Maturing a nanobody against the flagellar protein FlgN, one trial at a time

The target is FlgN from an Acidobacteriota bacterium, a helical protein whose relatives act as chaperones in building the bacterial flagellum. The binder is a nanobody of 112 residues. Each trial below makes one or two swaps in the parent sequence, meaning the best design so far, and a swap is carried forward only if the new design is preferred to that parent. Every structure here is modelled, and every outcome is a computed shift in binding, not one observed at the bench.

Target sequence: MDSNEILKALERERALLEDFICLSEEQLLLLEDEDIDAVNSLLQMRADLMMELTAIETTLGTWISQIRNDPSVTSEMMREFRAVNDEIVSMANHIVEIDEQTHARLDMMKERTRRDIENSDRTRQPLHLYSDPYKRKV

Starting nanobody: EVQLVESGGGLVQAGGSLRLSCVASGIDISTRIMAWYRQPPGNERDWVATIFSEMTNYADSVKGRFTVSRDNAKNTLYLQMNSLEPEDTATYYCWDMNNRIWGQGTLVTVSS

Predicted structure:
Amino acid sequence: MDSNEILKALERERALLEDFICLSEEQLLLLEDEDIDAVNSLLQMRADLMMELTAIETTLGTWISQIRNDPSVTSEMMREFRAVNDEIVSMANHIVEIDEQTHARLDMMKERTRRDIENSDRTRQPLHLYSDPYKRKV
Amino acid sequence: EVQLVESGGGLVQAGGSLRLSCVASGIDISTRIMAWYRQPPGNERDWVATIFSEMTNYADSVKGRFTVSRDNAKNTLYLQMNSLEPEDTATYYCWDMNNRIWGQGTLVTVSS
């Protein structure tokens, strides 16, 4: 394990999260336009980023535990790792905030649909779960 | 200050089910990227499932059999494992991406 490789992996993770933010923002905009086909296309791209993120996280989990036992890692190196990691944490929190807005939009769309059904006096059908990754699963 | 404690592992027959729990303290799991990993005996740690916001993703080997979920009121992450196979035998770990911390793990043994 080389301490420069840890920093490279952290920088690569930061770059992945930048891409993730862009996709999350685009997803929200497309959902506001109700372009469901385009939203579905972004879901695959997000899934691909999740797989890349998972691979980096697995590697970093192993290497970070080893840093504390490596006398060649200086205080300056540790400060660099923490600085990049703090950015990564902030970016992950930002992605969660964007996704909460997406979830809120989906709820508004479901409520609009429910109201339209109630204004018809023919049938009232219970909502069924469908393949929408932003829906609650049982 | 942040702690992750896994539980629910044990010995189970092939085809059986187990539910693993990861109780978190010092963080609010509802705003975190959380994952389950497993380490089979004598092998490297493998990714099992991730939950991030409302999104879930699974390794191909567990899709359709395992379900990750969380209970925000209990600050607990779950892994429901159904249709267990001997190849699922491993120590299962909870992972918090934000703090880059692992739990101590819980051993699952699936006998044929």

Residues are numbered sequentially along each chain, so the nanobody numbers do not follow an antibody scheme. In the starting model, the nanobody lies against helices of the target. From its second loop, F52 reaches a greasy patch formed by the target's F20, M50, I95 and V96, while M55 also meets F20 and E54 rests on H103. From the third loop, R100 forms salt bridges with the target's E13 and E57, W95 hydrogen-bonds to E57, and N98 sits by V89 and N93. Framework residues Y37, W47 and W102 add contacts with the target's M51, T54, T58 and G61.

The first trial pairs E54D with N98Q. In the parent sequence, E54 packs against the target's H103, and N98 packs on V89 and hydrogen-bonds to N93. The pair is favored by the calculation and becomes the new parent sequence. D54 now forms a salt bridge with the target's R46 and a hydrogen bond to H103, though it also lies near the like-charged D99. Q98 keeps V89 and gives up N93, while its backbone hydrogen-bonds to N85. The new salt bridge, a pairing of opposite charges, is a plausible source of the gain, but the two swaps were made together and their shares cannot be separated.

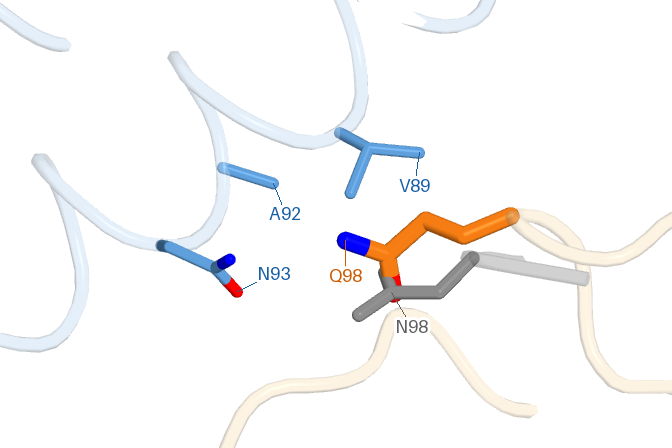
The N98Q swap, with the old side chain in gray, the new one in orange and the target's V89, A92 and N93 in blue. In every panel, a dashed line is a polar contact in that particular model; the discussion ignores those that don't recur across predictions.

Next comes F52L, at the center of the second loop. F52 packs on the target's M50, A92 and I95. The calculation disfavors the swap, so F52 stays. L52 still reaches M50 and picks up F20, but it loses A92 and I95, and the salt bridge between the binder's D54 and the target's R46 disappears as well. Leucine is smaller than phenylalanine and has no aromatic ring, so it probably fills this greasy patch less well.

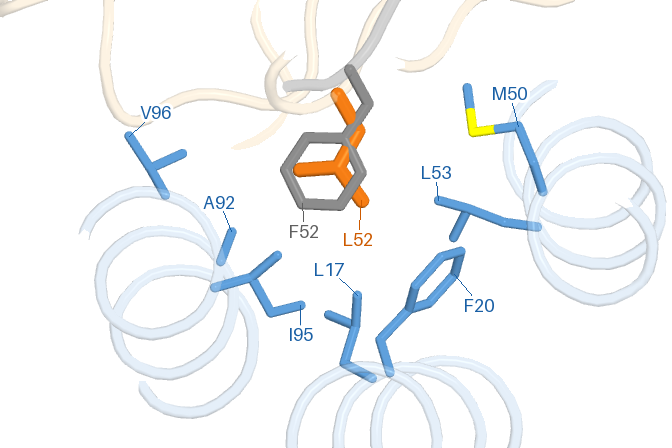
The F52L swap beside the target's L17, F20, M50, L53, A92, I95 and V96.

The third trial is N57A, which cuts a polar side chain back to a single methyl group. N57 hydrogen-bonds to the target's T54, so the swap puts a visible contact at risk. Even so, it is favored by the calculation, and A57 is carried forward. The new alanine makes only slight contact with the target's M50 and M51. Elsewhere, the binder's T50 now hydrogen-bonds to T54, Y37 hydrogen-bonds to T58, and T31 packs on N93. One inference is that a small, nonpolar residue suits the space beside two methionines, with T50 making up for the lost bond.

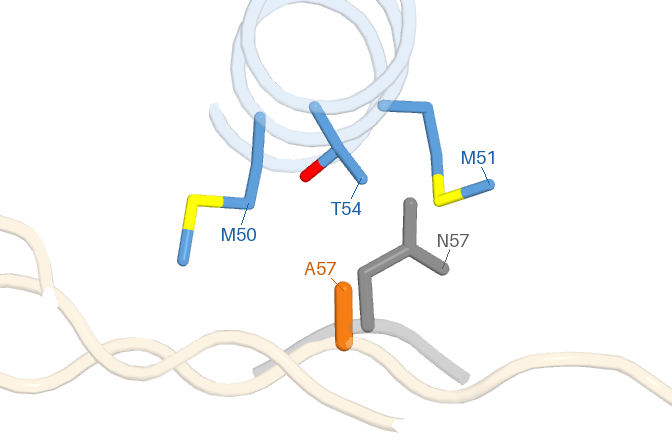
The N57A swap beside the target's M50, M51 and T54.

I29V trims one carbon from a first-loop residue that has no steady contact with the target. The calculation sees no real difference, and the parent sequence keeps I29. V29 has no steady contact either, and the only listed change is that the binder's T31 no longer packs on the target's N93. A small change between two greasy side chains, away from the interface, would be expected to matter little.

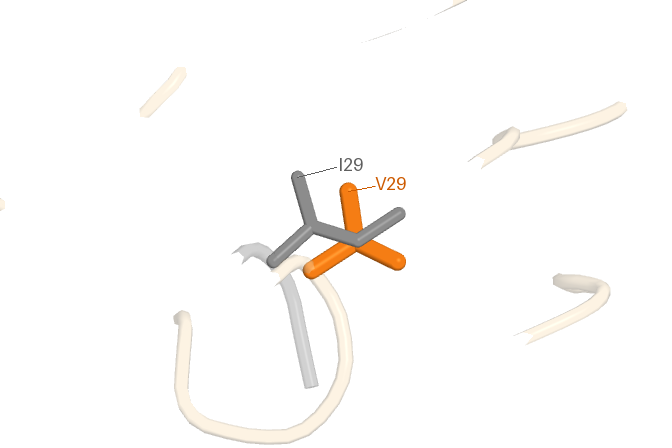
The I29V swap, with no target residue close enough to be drawn.

The fifth trial makes two swaps, F52V and R100V. In the parent sequence, F52 packs on the target's L17, M50, A92 and I95. R100 forms salt bridges with E13 and E57, packs on I64 and hydrogen-bonds to N85. Together the swaps are strongly disfavored by the calculation, and neither is kept. The nanobody settles in a different pose, where V52 meets the target's I36 and V100 meets M50. Valine has no charge with which to answer the two glutamates and is much smaller than phenylalanine, so both losses may contribute, but this trial cannot divide the blame.

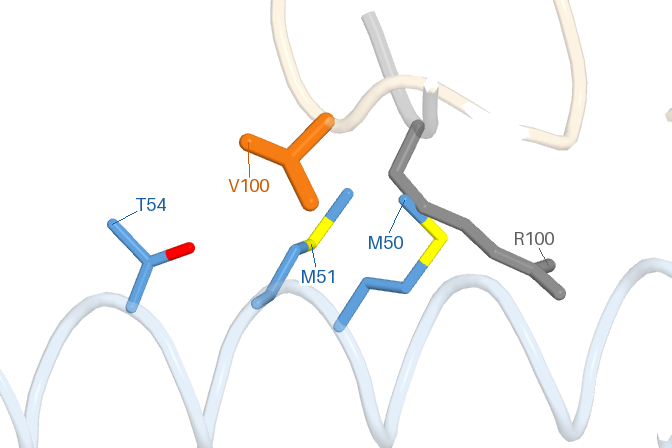
The R100V swap, with the old binder laid onto the new pose, beside the target's M50, M51 and T54.

M55L exchanges one greasy side chain for another. M55 packs on the target's F20, R46 and M50. By the calculation this is a neutral swap, and M55 remains. L55 packs on the same three target residues, which fits the result: the two side chains are similar in size and both nonpolar.

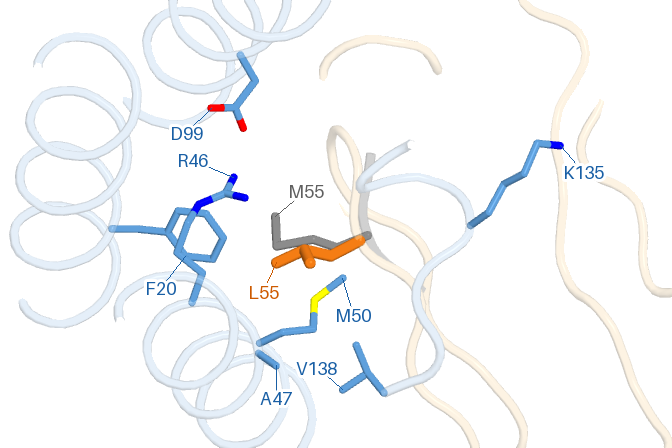
The M55L swap beside the target's F20, R46, A47, M50, D99, K135 and V138.

The seventh trial joins F52Y to A57G. F52 still lies among the target's L17, M50, A92 and I95, and A57 only grazes M50 and M51. The calculation strongly disfavors the pair, and the parent sequence is unchanged. The model finds no binding pose it can trust, so there are no new contacts to read. Tyrosine would bring a polar hydroxyl group to a greasy patch, which may be part of the trouble, but the glycine could also contribute.

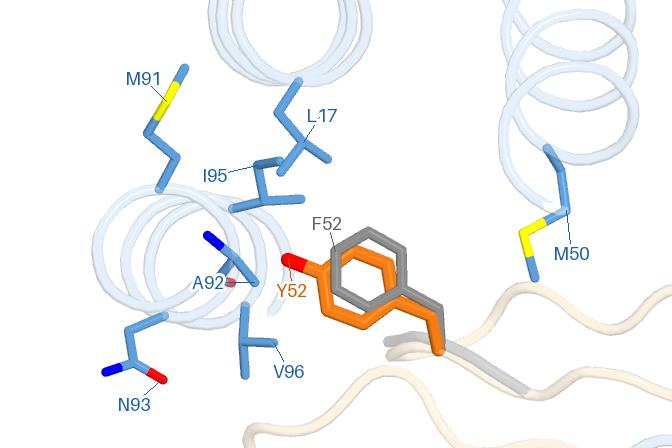
The F52Y swap, with the variant laid onto the earlier design's pose, beside the target's L17, M50, M91, A92, N93, I95 and V96.

S53Y and Q98V are tried together next. S53 hydrogen-bonds to the target's D99, while Q98 packs on V89 and bonds to N85 through its backbone. This combination, too, is strongly disfavored by the calculation, and both residues stay as they were. Again the model offers no trustworthy pose. Tyrosine is far bulkier than serine and could crowd the position beside D99, but that is only an inference, and the two swaps are not separated here.

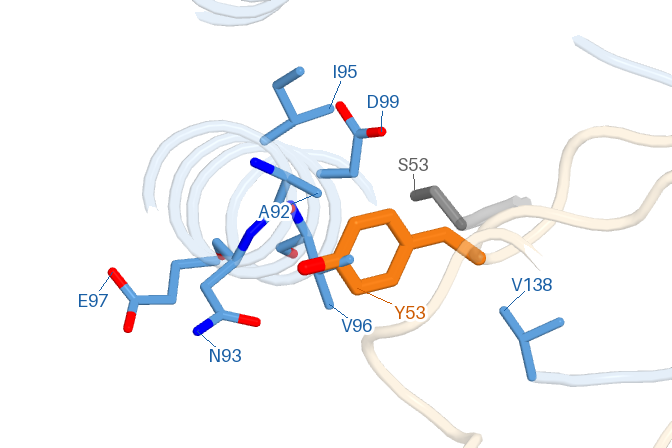
The S53Y swap, with the variant laid onto the earlier design's pose, beside the target's A92, N93, I95, V96, E97, D99 and V138.

The ninth trial combines I51T with F52M. I51 lies at the edge of contact with the target's M50 and V138, and F52 packs on L17, M50, A92 and I95. The pair is disfavored by the calculation and is dropped. T51 still grazes M50. M52 packs on F20, M50 and I95 but no longer on L17 or A92. Nearby, the binder's T31 loses its contacts with N93, and I33 moves from L53 to A92. Methionine is greasy but not aromatic, so it may be a poorer fit than phenylalanine, although I51T may also play a part.

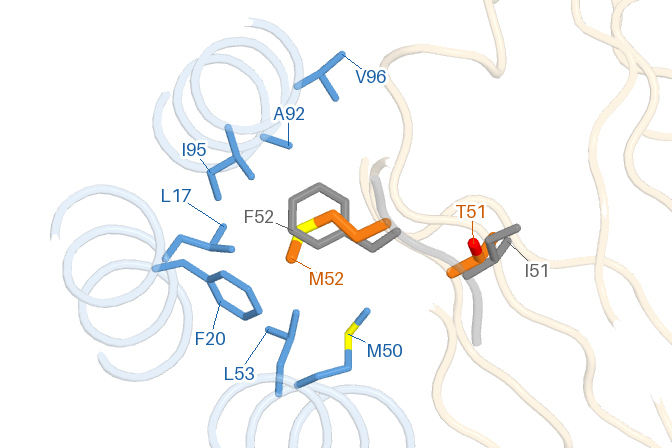
The F52M and I51T swaps beside the target's L17, F20, M50, L53, A92, I95 and V96.

N99T alters a third-loop residue that has no steady contact with the target. The calculation rates it as level with the parent sequence, so N99 stays. T99 comes only to the edge of the target's R68. Several contacts elsewhere vanish from the model: T31 with N93, the hydrogen bond from W95 to E57, and M97 with L53. These losses do not explain a neutral result, a reminder that a contact list is not a score sheet.

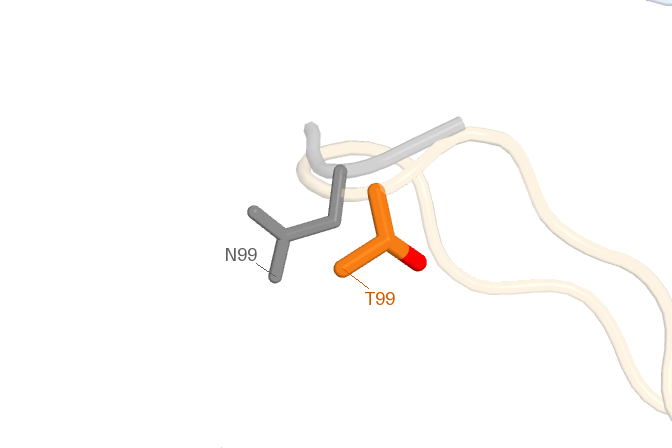
The N99T swap, with no target residue close enough to be drawn.

Q98Y tests a large aromatic side chain where Q98 packs on the target's V89 and its backbone bonds to N85. The outcome is a tie in the calculation, and Q98 is retained. Y98 keeps both contacts. The binder's R100 gains L60 and W102 gains a hydrogen bond to S65, while M97 loses L53. Since the bond to N85 comes from the backbone, it need not depend on which side chain is present, and that may be why the swap is tolerated.

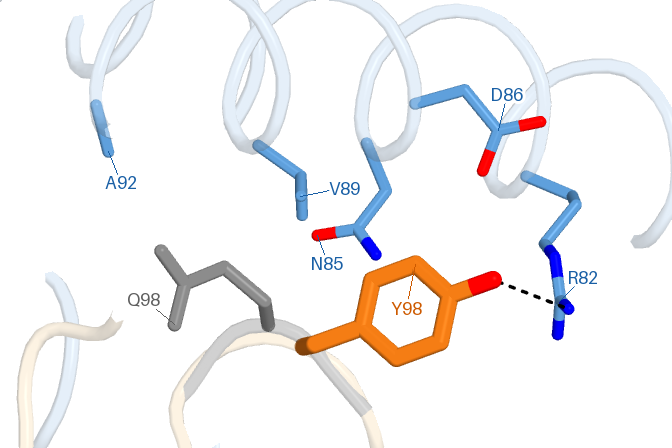
The Q98Y swap beside the target's R82, N85, D86, V89 and A92.

Position 99 returns with N99Q, which lengthens the side chain while keeping its chemistry. N99 still has no steady contact with the target. Once more the calculation finds nothing to choose between the two, and the parent sequence stands. Q99 finds no steady partner either, and the only listed loss is the contact between the binder's M97 and the target's E13. A side chain that does not engage the target has little to gain from a modest change in length.

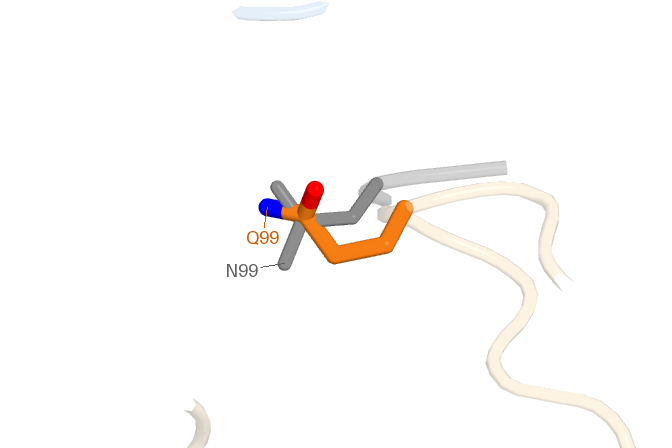
The N99Q swap, with no target residue close enough to be drawn.

F52Y now appears alone, without a change at position 57. F52 packs on the target's L17, M50, A92 and I95, as before. On its own the swap is strongly disfavored by the calculation, and F52 is kept. No trustworthy pose emerges, so tyrosine is enough by itself to upset the prediction, whatever the glycine added earlier. The two side chains share an aromatic ring and differ by one hydroxyl group, so the likely problem is polarity in a greasy setting.

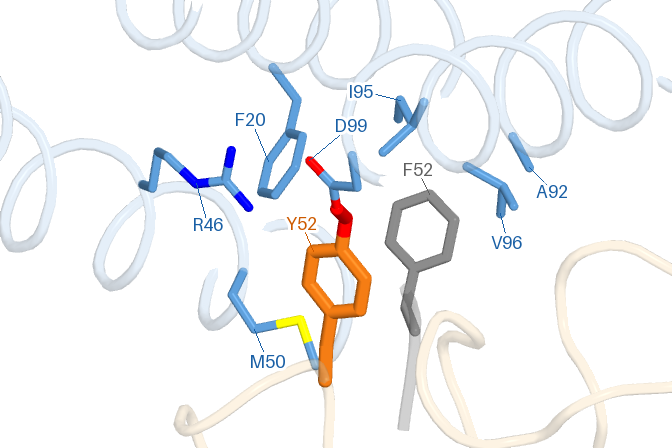
The F52Y swap beside the target's F20, R46, M50, A92, I95, V96 and D99.

R32N removes a long, positively charged side chain from the first loop. R32 only skims the target's V89. The swap is favored by the calculation, and N32 joins the parent sequence. N32 itself has no steady contact with the target. Its neighbor T31 shifts its packing from N93 to V96, and W102 gains a hydrogen bond to S65. The contacts explain this only in part. Perhaps a charged side chain with no partner, close to a greasy valine, was doing little good.

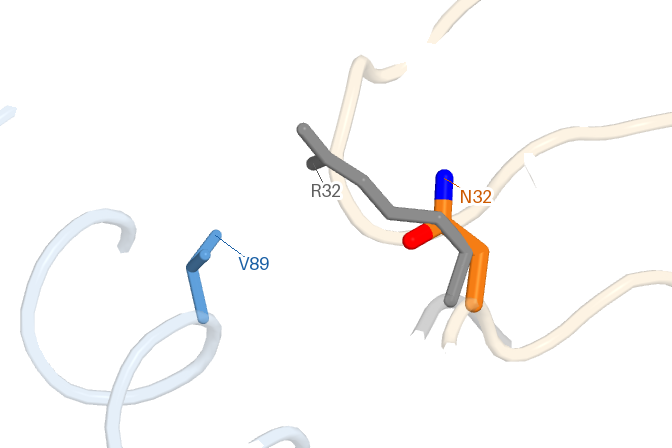
The R32N swap beside the target's V89.

The fifteenth trial pairs I33D with W95Y. I33 packs on the target's L53, and W95 hydrogen-bonds to E57 and packs on G61. Both swaps are rejected, the pair being strongly disfavored by the calculation. The model gives no pose worth reading. A negative charge facing a leucine is an unfavorable match and may account for some of the loss, but the share due to W95Y is unknown.

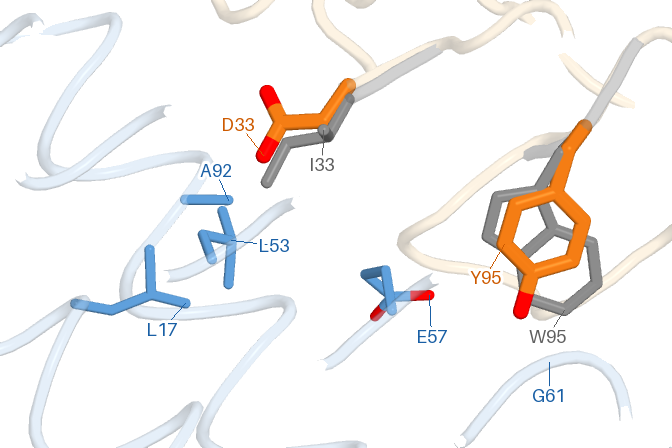
The I33D and W95Y swaps, with the variant laid onto the earlier design's pose, beside the target's L17, L53, E57, G61 and A92.

M97P concerns a third-loop methionine that packs on the target's E13, L53 and E57. The calculation strongly disfavors it, and M97 stays. P97 holds on to E57 alone. Hydrogen bonds made by other binder residues go too: Y37 to the backbone of T58, W95 to E57, and W102 to S65. Proline is shorter than methionine and more rigid, so it probably cannot cover the same ground.

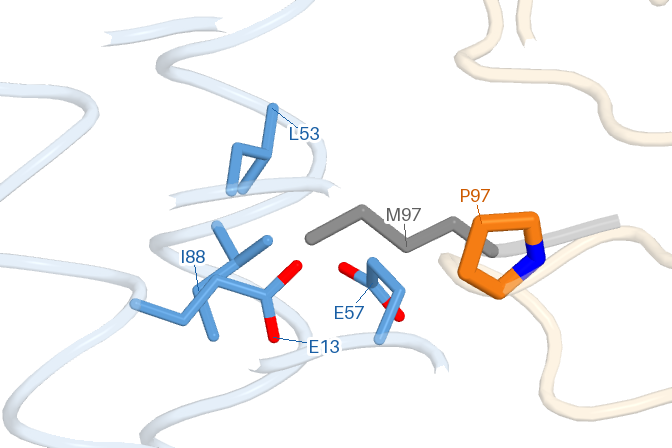
The M97P swap beside the target's E13, L53, E57 and I88.

With the last trial done, the best design is the parent sequence that carries E54D, N98Q, N57A and R32N. It is strongly favored over the starting nanobody by the calculation, and the confidence in its modelled interface is moderate.

Final nanobody: EVQLVESGGGLVQAGGSLRLSCVASGIDISTNIMAWYRQPPGNERDWVATIFSDMTAYADSVKGRFTVSRDNAKNTLYLQMNSLEPEDTATYYCWDMQNRIWGQGTLVTVSS

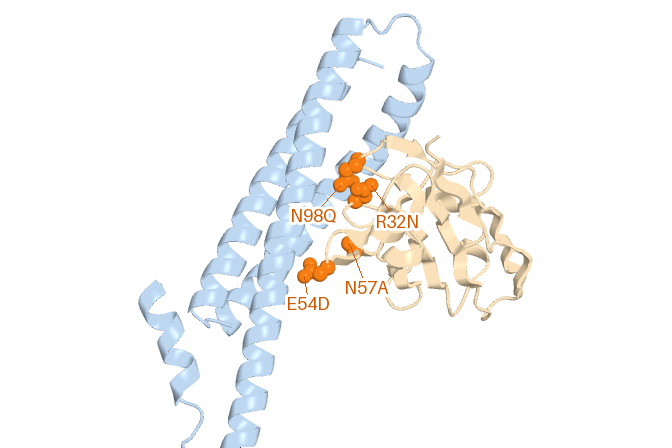
The whole final complex, with the target in pale blue, the binder in pale orange and the side chains that differ from the start as orange spheres.

What does this target want from a binder? Above all, the predictions favor phenylalanine at position 52, set among the target's L17, M50, A92 and I95. Leucine and tyrosine are each disfavored there when tried alone, and valine and methionine fare no better in company with other swaps. The position appears to need a side chain that is large, aromatic and free of polar groups. Position 97 favors a long, flexible, greasy residue that can span the target's E13, L53 and E57, and proline is best avoided. At position 55, methionine and leucine serve equally well.

Charge matters around the edges. R100 faces the target's acidic E13 and E57, and D54 pairs with its basic R46, so the model gives good reason to keep both, although neither was tested in isolation. The same caution applies to S53, I33 and W95: their contacts look useful, but they were changed only in pairs. Small alanine is preferred to asparagine at position 57, and asparagine to arginine at position 32, so a polar or charged side chain is not automatically an asset. Position 98 accepts glutamine or tyrosine, while positions 29 and 99 have shown little effect and are poor places to look for large gains. The predictions favor protecting the greasy center first, matching charges at the rim next, and trimming side chains that do little for the interface.